Scientist: The target is an OmpR/PhoB-type domain-containing protein from an Erysipelotrichaceae bacterium.

Target sequence: MNITLNHSSRTAETPQGTVHLTPREFEILDYLIDHSGSCVSPEELYQYIWQAVPFECRPVIAVHIRHIREKIEHDPSRPEFVKRRWGRGYQFVNA

Starting minibinder: NLSLEEKLRQIFDLALLIVEQEIADAPPPISEKGKKKIKRFIKFLLKVLFKEYGVPLNAESLKVISKMTNQLLDIVIKKKNQ

Computed backbone of the complex, before any changes:
């Protein structure tokens, strides 16, 4: 099972269907997928996407991750694709 | 169009979900240093959510954030340490 992104429409094809992502949601998910199998810190996500020095960025990233999970996960509270790795950040995993 | 009361309720519920997910893999019991880190995370998270919901960050809002922070911290620490 996997997630397929369409850059033209900013949509994700998921096991539950196709969903529209906001620009920030798409950029975060795209980055995580491009780095699948590796863990990405909130600071790295913020620096790459916002093009700015990360200051208190962890809650900002956490809010966006929650919104992504609401759109692509079967159960956003028990994610199968976008996982939290304690002390390290977030990781995209093919389910 | 949500009332302020409804916005604050939705913010509280969402913040609880996010904090629980943020600390899901943290091993219990949560240390005093861990509590301070979680408290700081909650405080800033509420500021982000107030902005997202269009609630201005003024002196009254910061007092509400302080109260909500303590309430959320108590809930998540008690749940985690059980």
């Amino acid at each position: 099972m996997n997630i397929t992104l369409n850059h033209s429409s900013r949509t994700a094809e998921t096991p539950q269907g196709t969903v529209h992502l906001t620009p920030r949601e798409f950029e975060i998910l795209d980055y995580l997928i491009d780095h699948s199998g590796s863990c990405v810190s909130p600071e790295e996500l913020y620096q790459y996407i916002w093009q700015a020095v990360p200051f208190e960025c962890r809650p900002v990233i956490a809010v966006h991750i929650r919104h992504i999970r609401e759109k692509i996960e079967h159960d956003p509270s028990r994610p199968e694709f976008v996982k939290r790795r304690w002390g390290r950040g977030y990781q995209f995993v093919n389910a | 169009n949500l009332s302020l009361e409804e916005k604050l309720r939705q913010i509280f519920d969402l913040a609880l979900l996010i904090v629980e997910q943020e600390i899901a893999d943290a091993p219990p019991p949560i240390s005093e240093k861990g509590k301070k880190k979680i408290k700081r995370f909650i405080k800033f998270l509420l500021k982000v959510l107030f902005k997202e919901y269009g609630v201005p960050l003024n002196a009254e809002s910061l007092k509400v954030i302080s109260k909500m922070t303590n309430q959320l911290l108590d809930i998540v620490i008690k749940k985690k340490n059980q």

Colleague: All structures and outcomes here are computed predictions, with no binding measured.

Scientist: What does p.Phe41Met do in the binder's second helix?

Colleague: It is predicted to impair binding severely. Phe41 rests against Arg58, Pro59 and Ala62 on a target helix, and with methionine the binder has no reliable placement. A flexible chain probably cannot stand in for the broad, rigid ring.

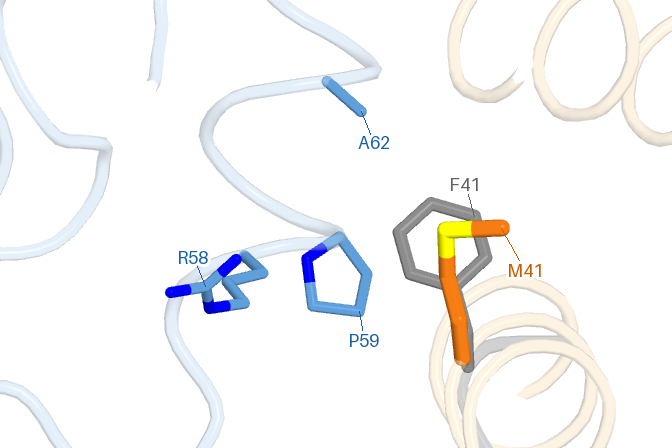
The p.Phe41Met replacement by target Arg58, Pro59 and Ala62, with the old side chain gray, the new one orange and target residues blue. Dashes in these pictures mark polar contacts in a single prediction; only those that persist from model to model count as bonds in the text.

Scientist: And p.Leu49Lys, further along that helix?

Colleague: This design underperforms badly in silico. Leucine packs against the target's Val63, whereas lysine only grazes Val63 and His67. A charged side chain seems a poor partner for the nonpolar valine.

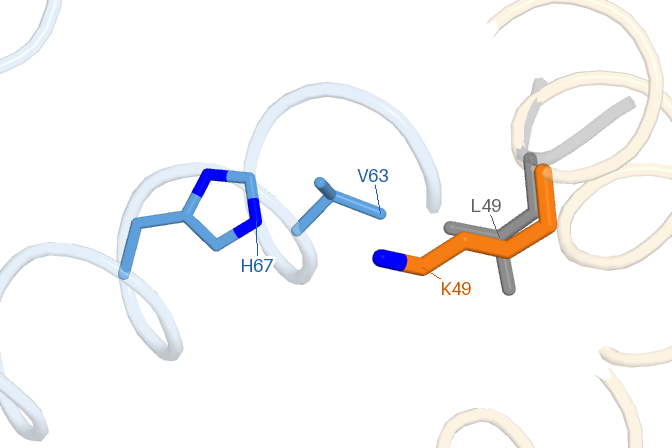
The p.Leu49Lys replacement with target Val63 and His67.

Scientist: How does p.Phe44Ser fare, also in the second helix?

Colleague: Predicted binding is essentially unchanged, so we keep the starting design. Phenylalanine lies against the target's Glu56 and Pro59, and serine still touches Pro59. This ring appears dispensable.

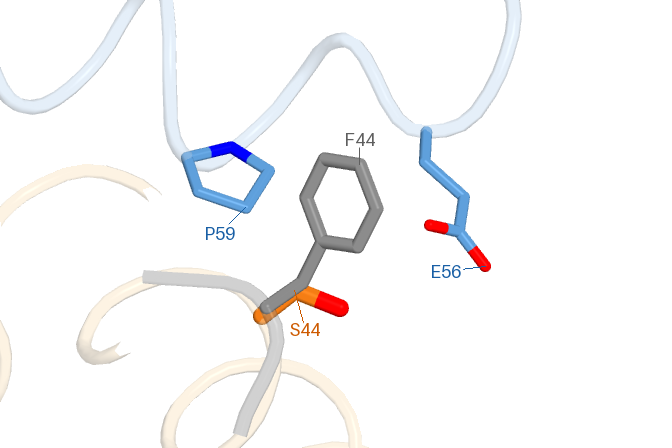
The p.Phe44Ser replacement with target Glu56 and Pro59.

Scientist: What about p.Glu22Ser in the first helix?

Colleague: It is predicted to impair binding greatly. Glu22 packs against the target's Arg84, forms a salt bridge with it and hydrogen-bonds to Tyr90. The serine design has no dependable pose, perhaps because its side chain is too short to reach those strand residues.

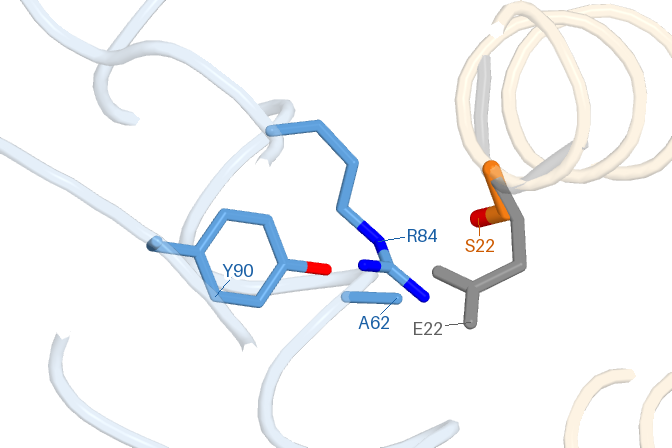
The p.Glu22Ser variant laid onto the earlier design's pose, with target Ala62, Arg84 and Tyr90.

Scientist: Back at binder position 49, what happens with p.Leu49Phe?

Colleague: It underperforms the starting design in silico. Phenylalanine packs on the target's Val63 as leucine does, but the binder's Glu52 loses its hydrogen bond to His67. The ring keeps the nonpolar character, yet its bulk may disturb the neighboring fit.

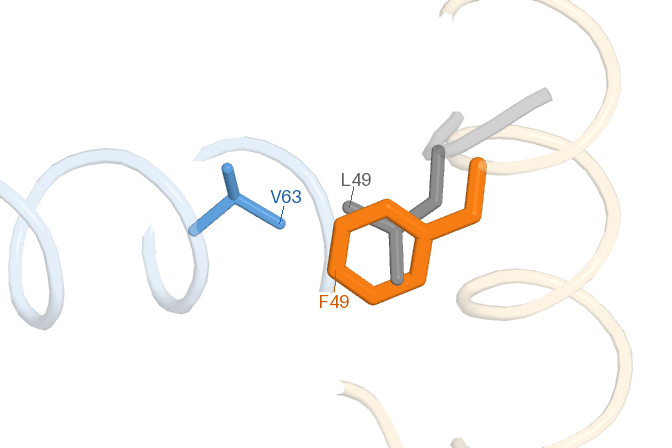
The p.Leu49Phe replacement with target Val63.

Scientist: And p.Ala26Tyr, in the loop following the first helix?

Colleague: The design performs about the same in silico and is not kept. Alanine sits against the target's Trp86. Tyrosine hardly meets it, while the binder's Pro27 comes into contact, possibly compensating.

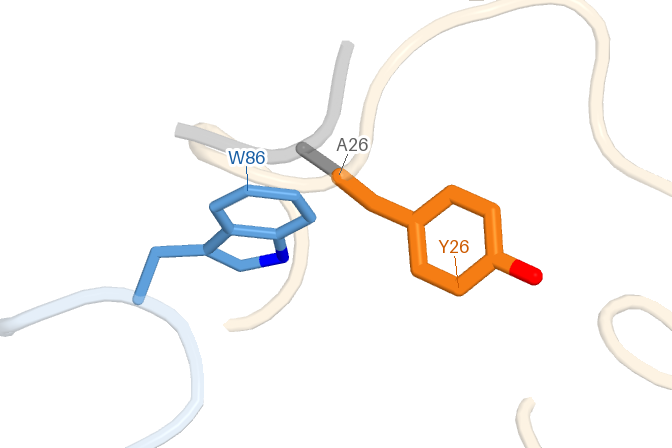
The p.Ala26Tyr replacement with target Trp86.

Scientist: What does p.Leu49Glu do?

Colleague: It is predicted to impair binding sharply. Leucine's packing on the target's Val63 disappears, and glutamate finds no lasting partner. With both charges faring worse than phenylalanine, the position seems to need a nonpolar side chain.

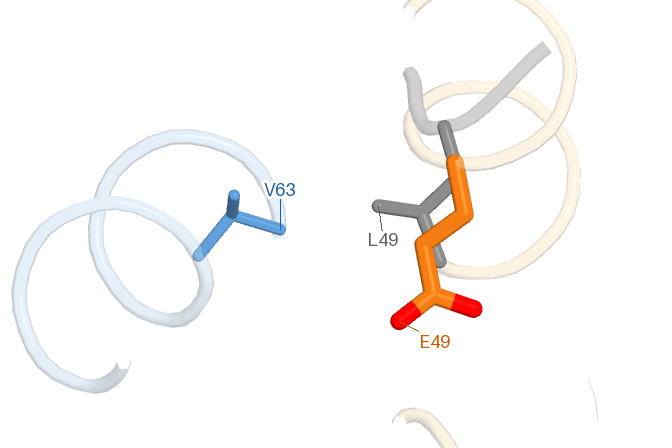
The p.Leu49Glu replacement with target Val63.

Scientist: How about p.Leu17Tyr in the first helix?

Colleague: This one underperforms in silico. Leucine packs on the target's Arg66, and tyrosine adds Pro76 and Ser77. However, the binder's Gln21 gives up its hydrogen bonds to Arg66 and the Pro76 backbone, turning to Ser77 instead. The ring may gain its contacts at that neighbor's expense.

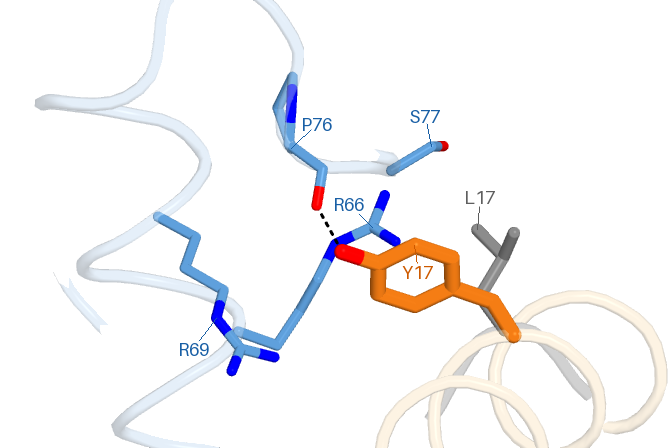
The p.Leu17Tyr replacement with target Arg66, Arg69, Pro76 and Ser77.

Scientist: And next door, p.Ile18Glu?

Colleague: The replacement is predicted to impair binding heavily. Isoleucine lies against the target's Val63 and Arg66, and with glutamate the complex cannot be modelled with confidence. Despite the nearby arginine, burying a charge beside valine is probably costly.

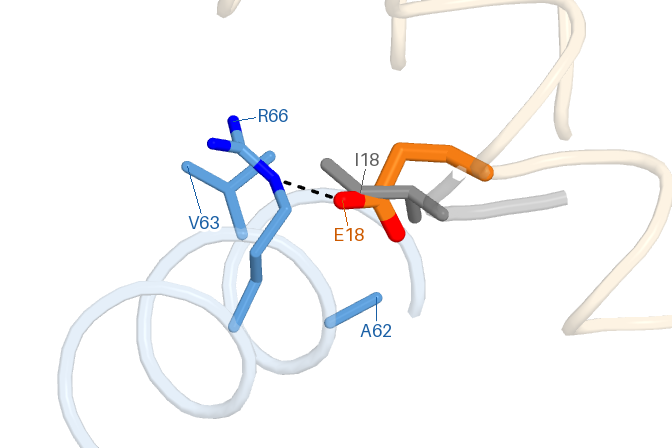
The p.Ile18Glu replacement with target Ala62, Val63 and Arg66.

Scientist: What comes of p.Gln21Asp, a turn along the same helix?

Colleague: It is predicted to improve binding, and this becomes the best design so far. Glutamine's hydrogen bonds to the target's Arg66 and Pro76 backbone give way to a salt bridge between aspartate and Arg69. A negative charge in this arginine-rich patch apparently outweighs those losses and that of the bond from binder Glu22 to Tyr90.

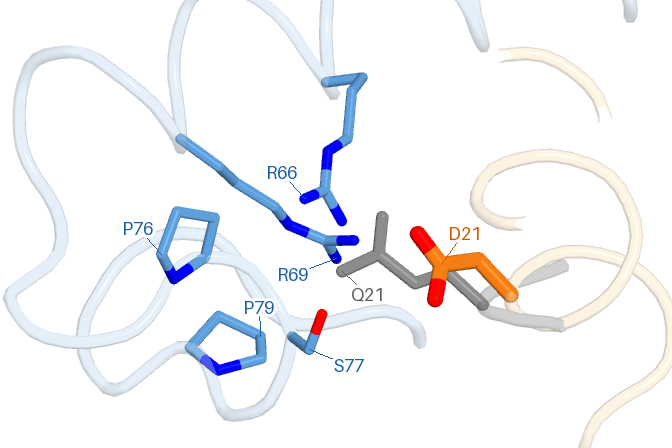
The p.Gln21Asp replacement with target Arg66, Arg69, Pro76, Ser77 and Pro79.

Scientist: With Asp21 in place, what does p.Ile18Val do?

Colleague: It outperforms the best design so far in silico, so Val18 is carried forward with Asp21. Isoleucine contacts the target's Val63 and Arg66, while valine contacts Ala62 and Arg66. The binder's Val48 also comes away from Val63. A smaller, still nonpolar side chain may let the helices settle together better, though the contacts alone do not establish that.

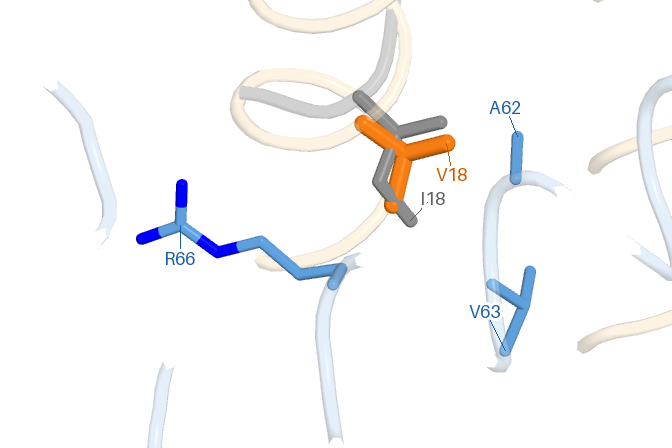
The p.Ile18Val replacement with target Ala62, Val63 and Arg66.

Scientist: What about p.Asp13Lys, earlier in the first helix?

Colleague: Predicted binding stays about level, and Asp13 remains. Neither side chain makes sustained contact with the target, which probably explains why reversing the charge matters so little.

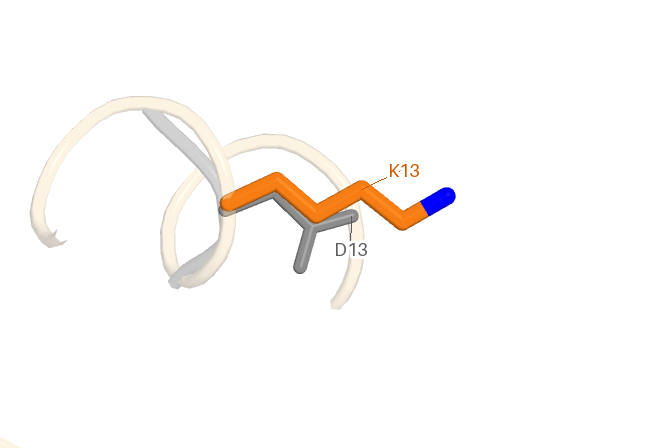
The p.Asp13Lys replacement, with no target residue close enough to be drawn.

Scientist: And p.Arg40His in the second helix?

Colleague: In silico it matches the best design so far without displacing it. Arginine's salt bridge to the target's Glu56 becomes a hydrogen bond and packing from histidine, which may be an adequate substitute. The binder's Pro27, which touches Trp86 in the best design so far, loses that contact.

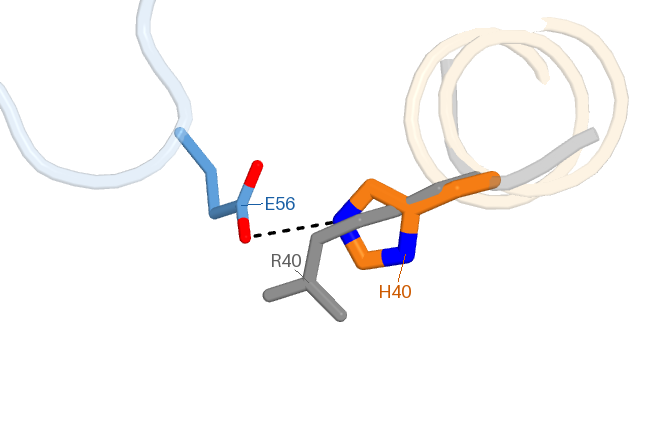
The p.Arg40His replacement with target Glu56.

Scientist: How does p.Leu17Lys compare?

Colleague: There is no appreciable predicted change, so Leu17 stays. Lysine packs on the target's Arg66 just as leucine does, presumably through its hydrocarbon stem. The position seems to accept a slender, flexible chain more readily than tyrosine's ring.

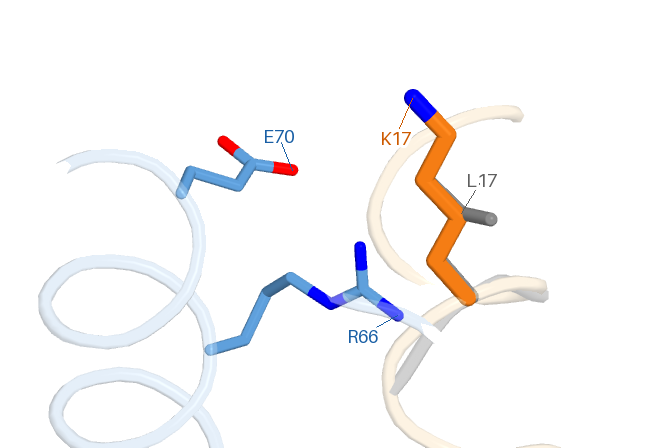
The p.Leu17Lys replacement with target Arg66 and Glu70.

Scientist: What does p.Leu14Met do, a turn earlier?

Colleague: The design roughly ties with the best design so far in silico and is set aside. Leucine only brushes the target's Arg66 and His67, whereas methionine packs against His67. Closer contact at this edge appears to add little.

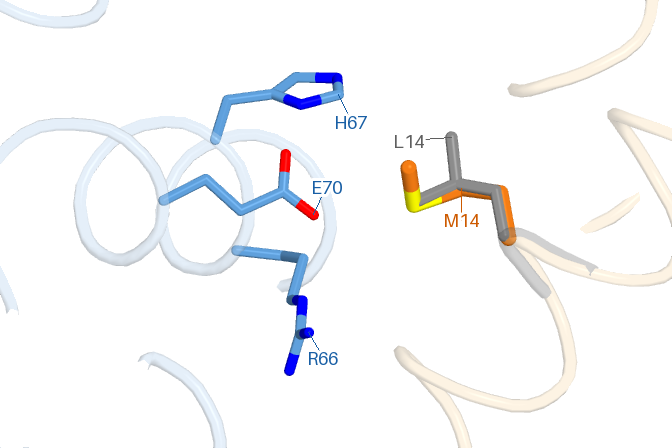
The p.Leu14Met replacement with target Arg66, His67 and Glu70.

Scientist: And p.Asp25Gly in the loop?

Colleague: It leaves predicted binding much as it is, and we keep Asp25. Aspartate packs on the target's Trp86, while glycine hydrogen-bonds to it through the backbone. Elsewhere, binder Leu14 gains contact with Arg66 and Val48 with Val63, but Asp21 loses a salt bridge it has to Arg66, Pro27 leaves Trp86 and Phe41 leaves Ala62. These shifts may cancel out.

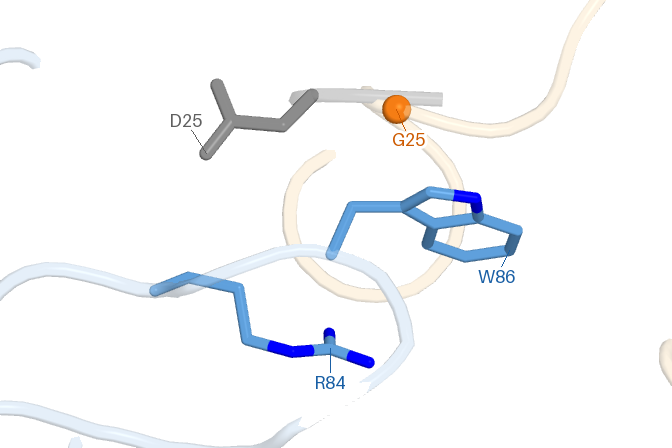
The p.Asp25Gly replacement with target Arg84 and Trp86.

Scientist: What happens with p.Phe41Ile?

Colleague: It underperforms by a wide margin in silico. Phenylalanine covers the target's Arg58, Pro59 and Ala62, but isoleucine scarcely reaches Pro59. Binder Glu22 picks up contacts with Ala62 and Tyr90, and Pro27 loses Trp86. Taken with methionine, this suggests that being nonpolar is insufficient and the ring's size and shape matter.

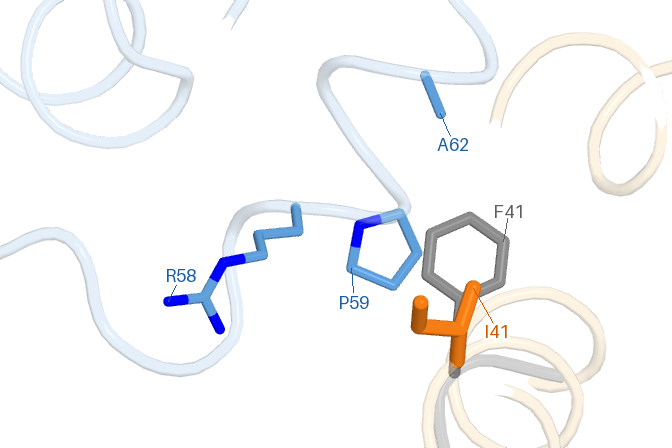
The p.Phe41Ile replacement with target Arg58, Pro59 and Ala62.

Scientist: And p.Glu22Asn?

Colleague: Binding is predicted to be about the same, so Glu22 stays. Its salt bridge to the target's Arg84 is exchanged for hydrogen bonds to that residue, including one involving backbone. Engaging Arg84 may therefore matter more than carrying a charge, although the serine design lacks Asp21 and Val18, so the comparison is imperfect.

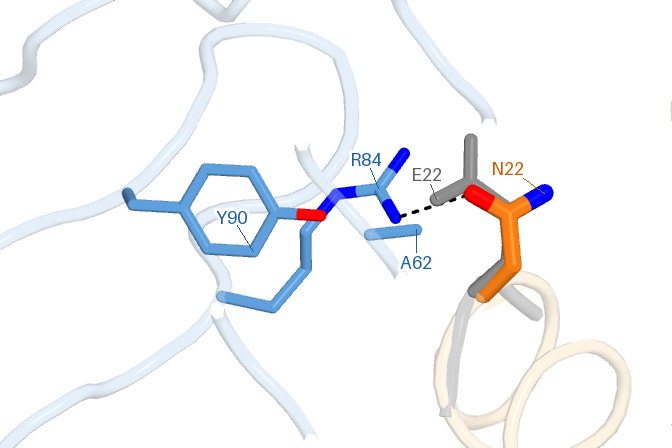
The p.Glu22Asn replacement with target Ala62, Arg84 and Tyr90.

Scientist: Which design is best overall?

Colleague: The one combining p.Gln21Asp and p.Ile18Val. It far outperforms the starting design in silico, and its interface is predicted with confidence.

Its sequence is: NLSLEEKLRQIFDLALLVVEDEIADAPPPISEKGKKKIKRFIKFLLKVLFKEYGVPLNAESLKVISKMTNQLLDIVIKKKNQ

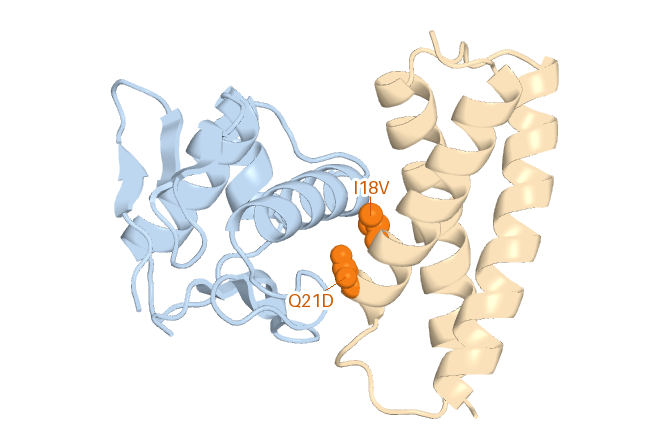
The whole final complex, with the target pale blue, the binder pale orange and the side chains changed by p.Ile18Val and p.Gln21Asp as orange spheres.

Scientist: So what does this target want from a binder?

Colleague: The predictions favor close nonpolar packing along the target helix that carries Pro59, Ala62 and Val63. That means phenylalanine at binder position 41 over Arg58, Pro59 and Ala62, leucine at 49 against Val63, and a compact valine at 18 against Ala62 and Arg66. Beside this patch, they favor aspartate at 21 to pair with the target's Arg66 and Arg69, and a polar side chain at 22 able to engage Arg84, such as glutamate or asparagine.

Binder positions 13, 14, 25, 26, 40 and 44 tolerate the replacements tried, with no predicted gain. The predictions argue against charge at 49, glutamate at 18, bulky rings at 17 or 49, serine at 22, and giving up the aromatic ring at 41.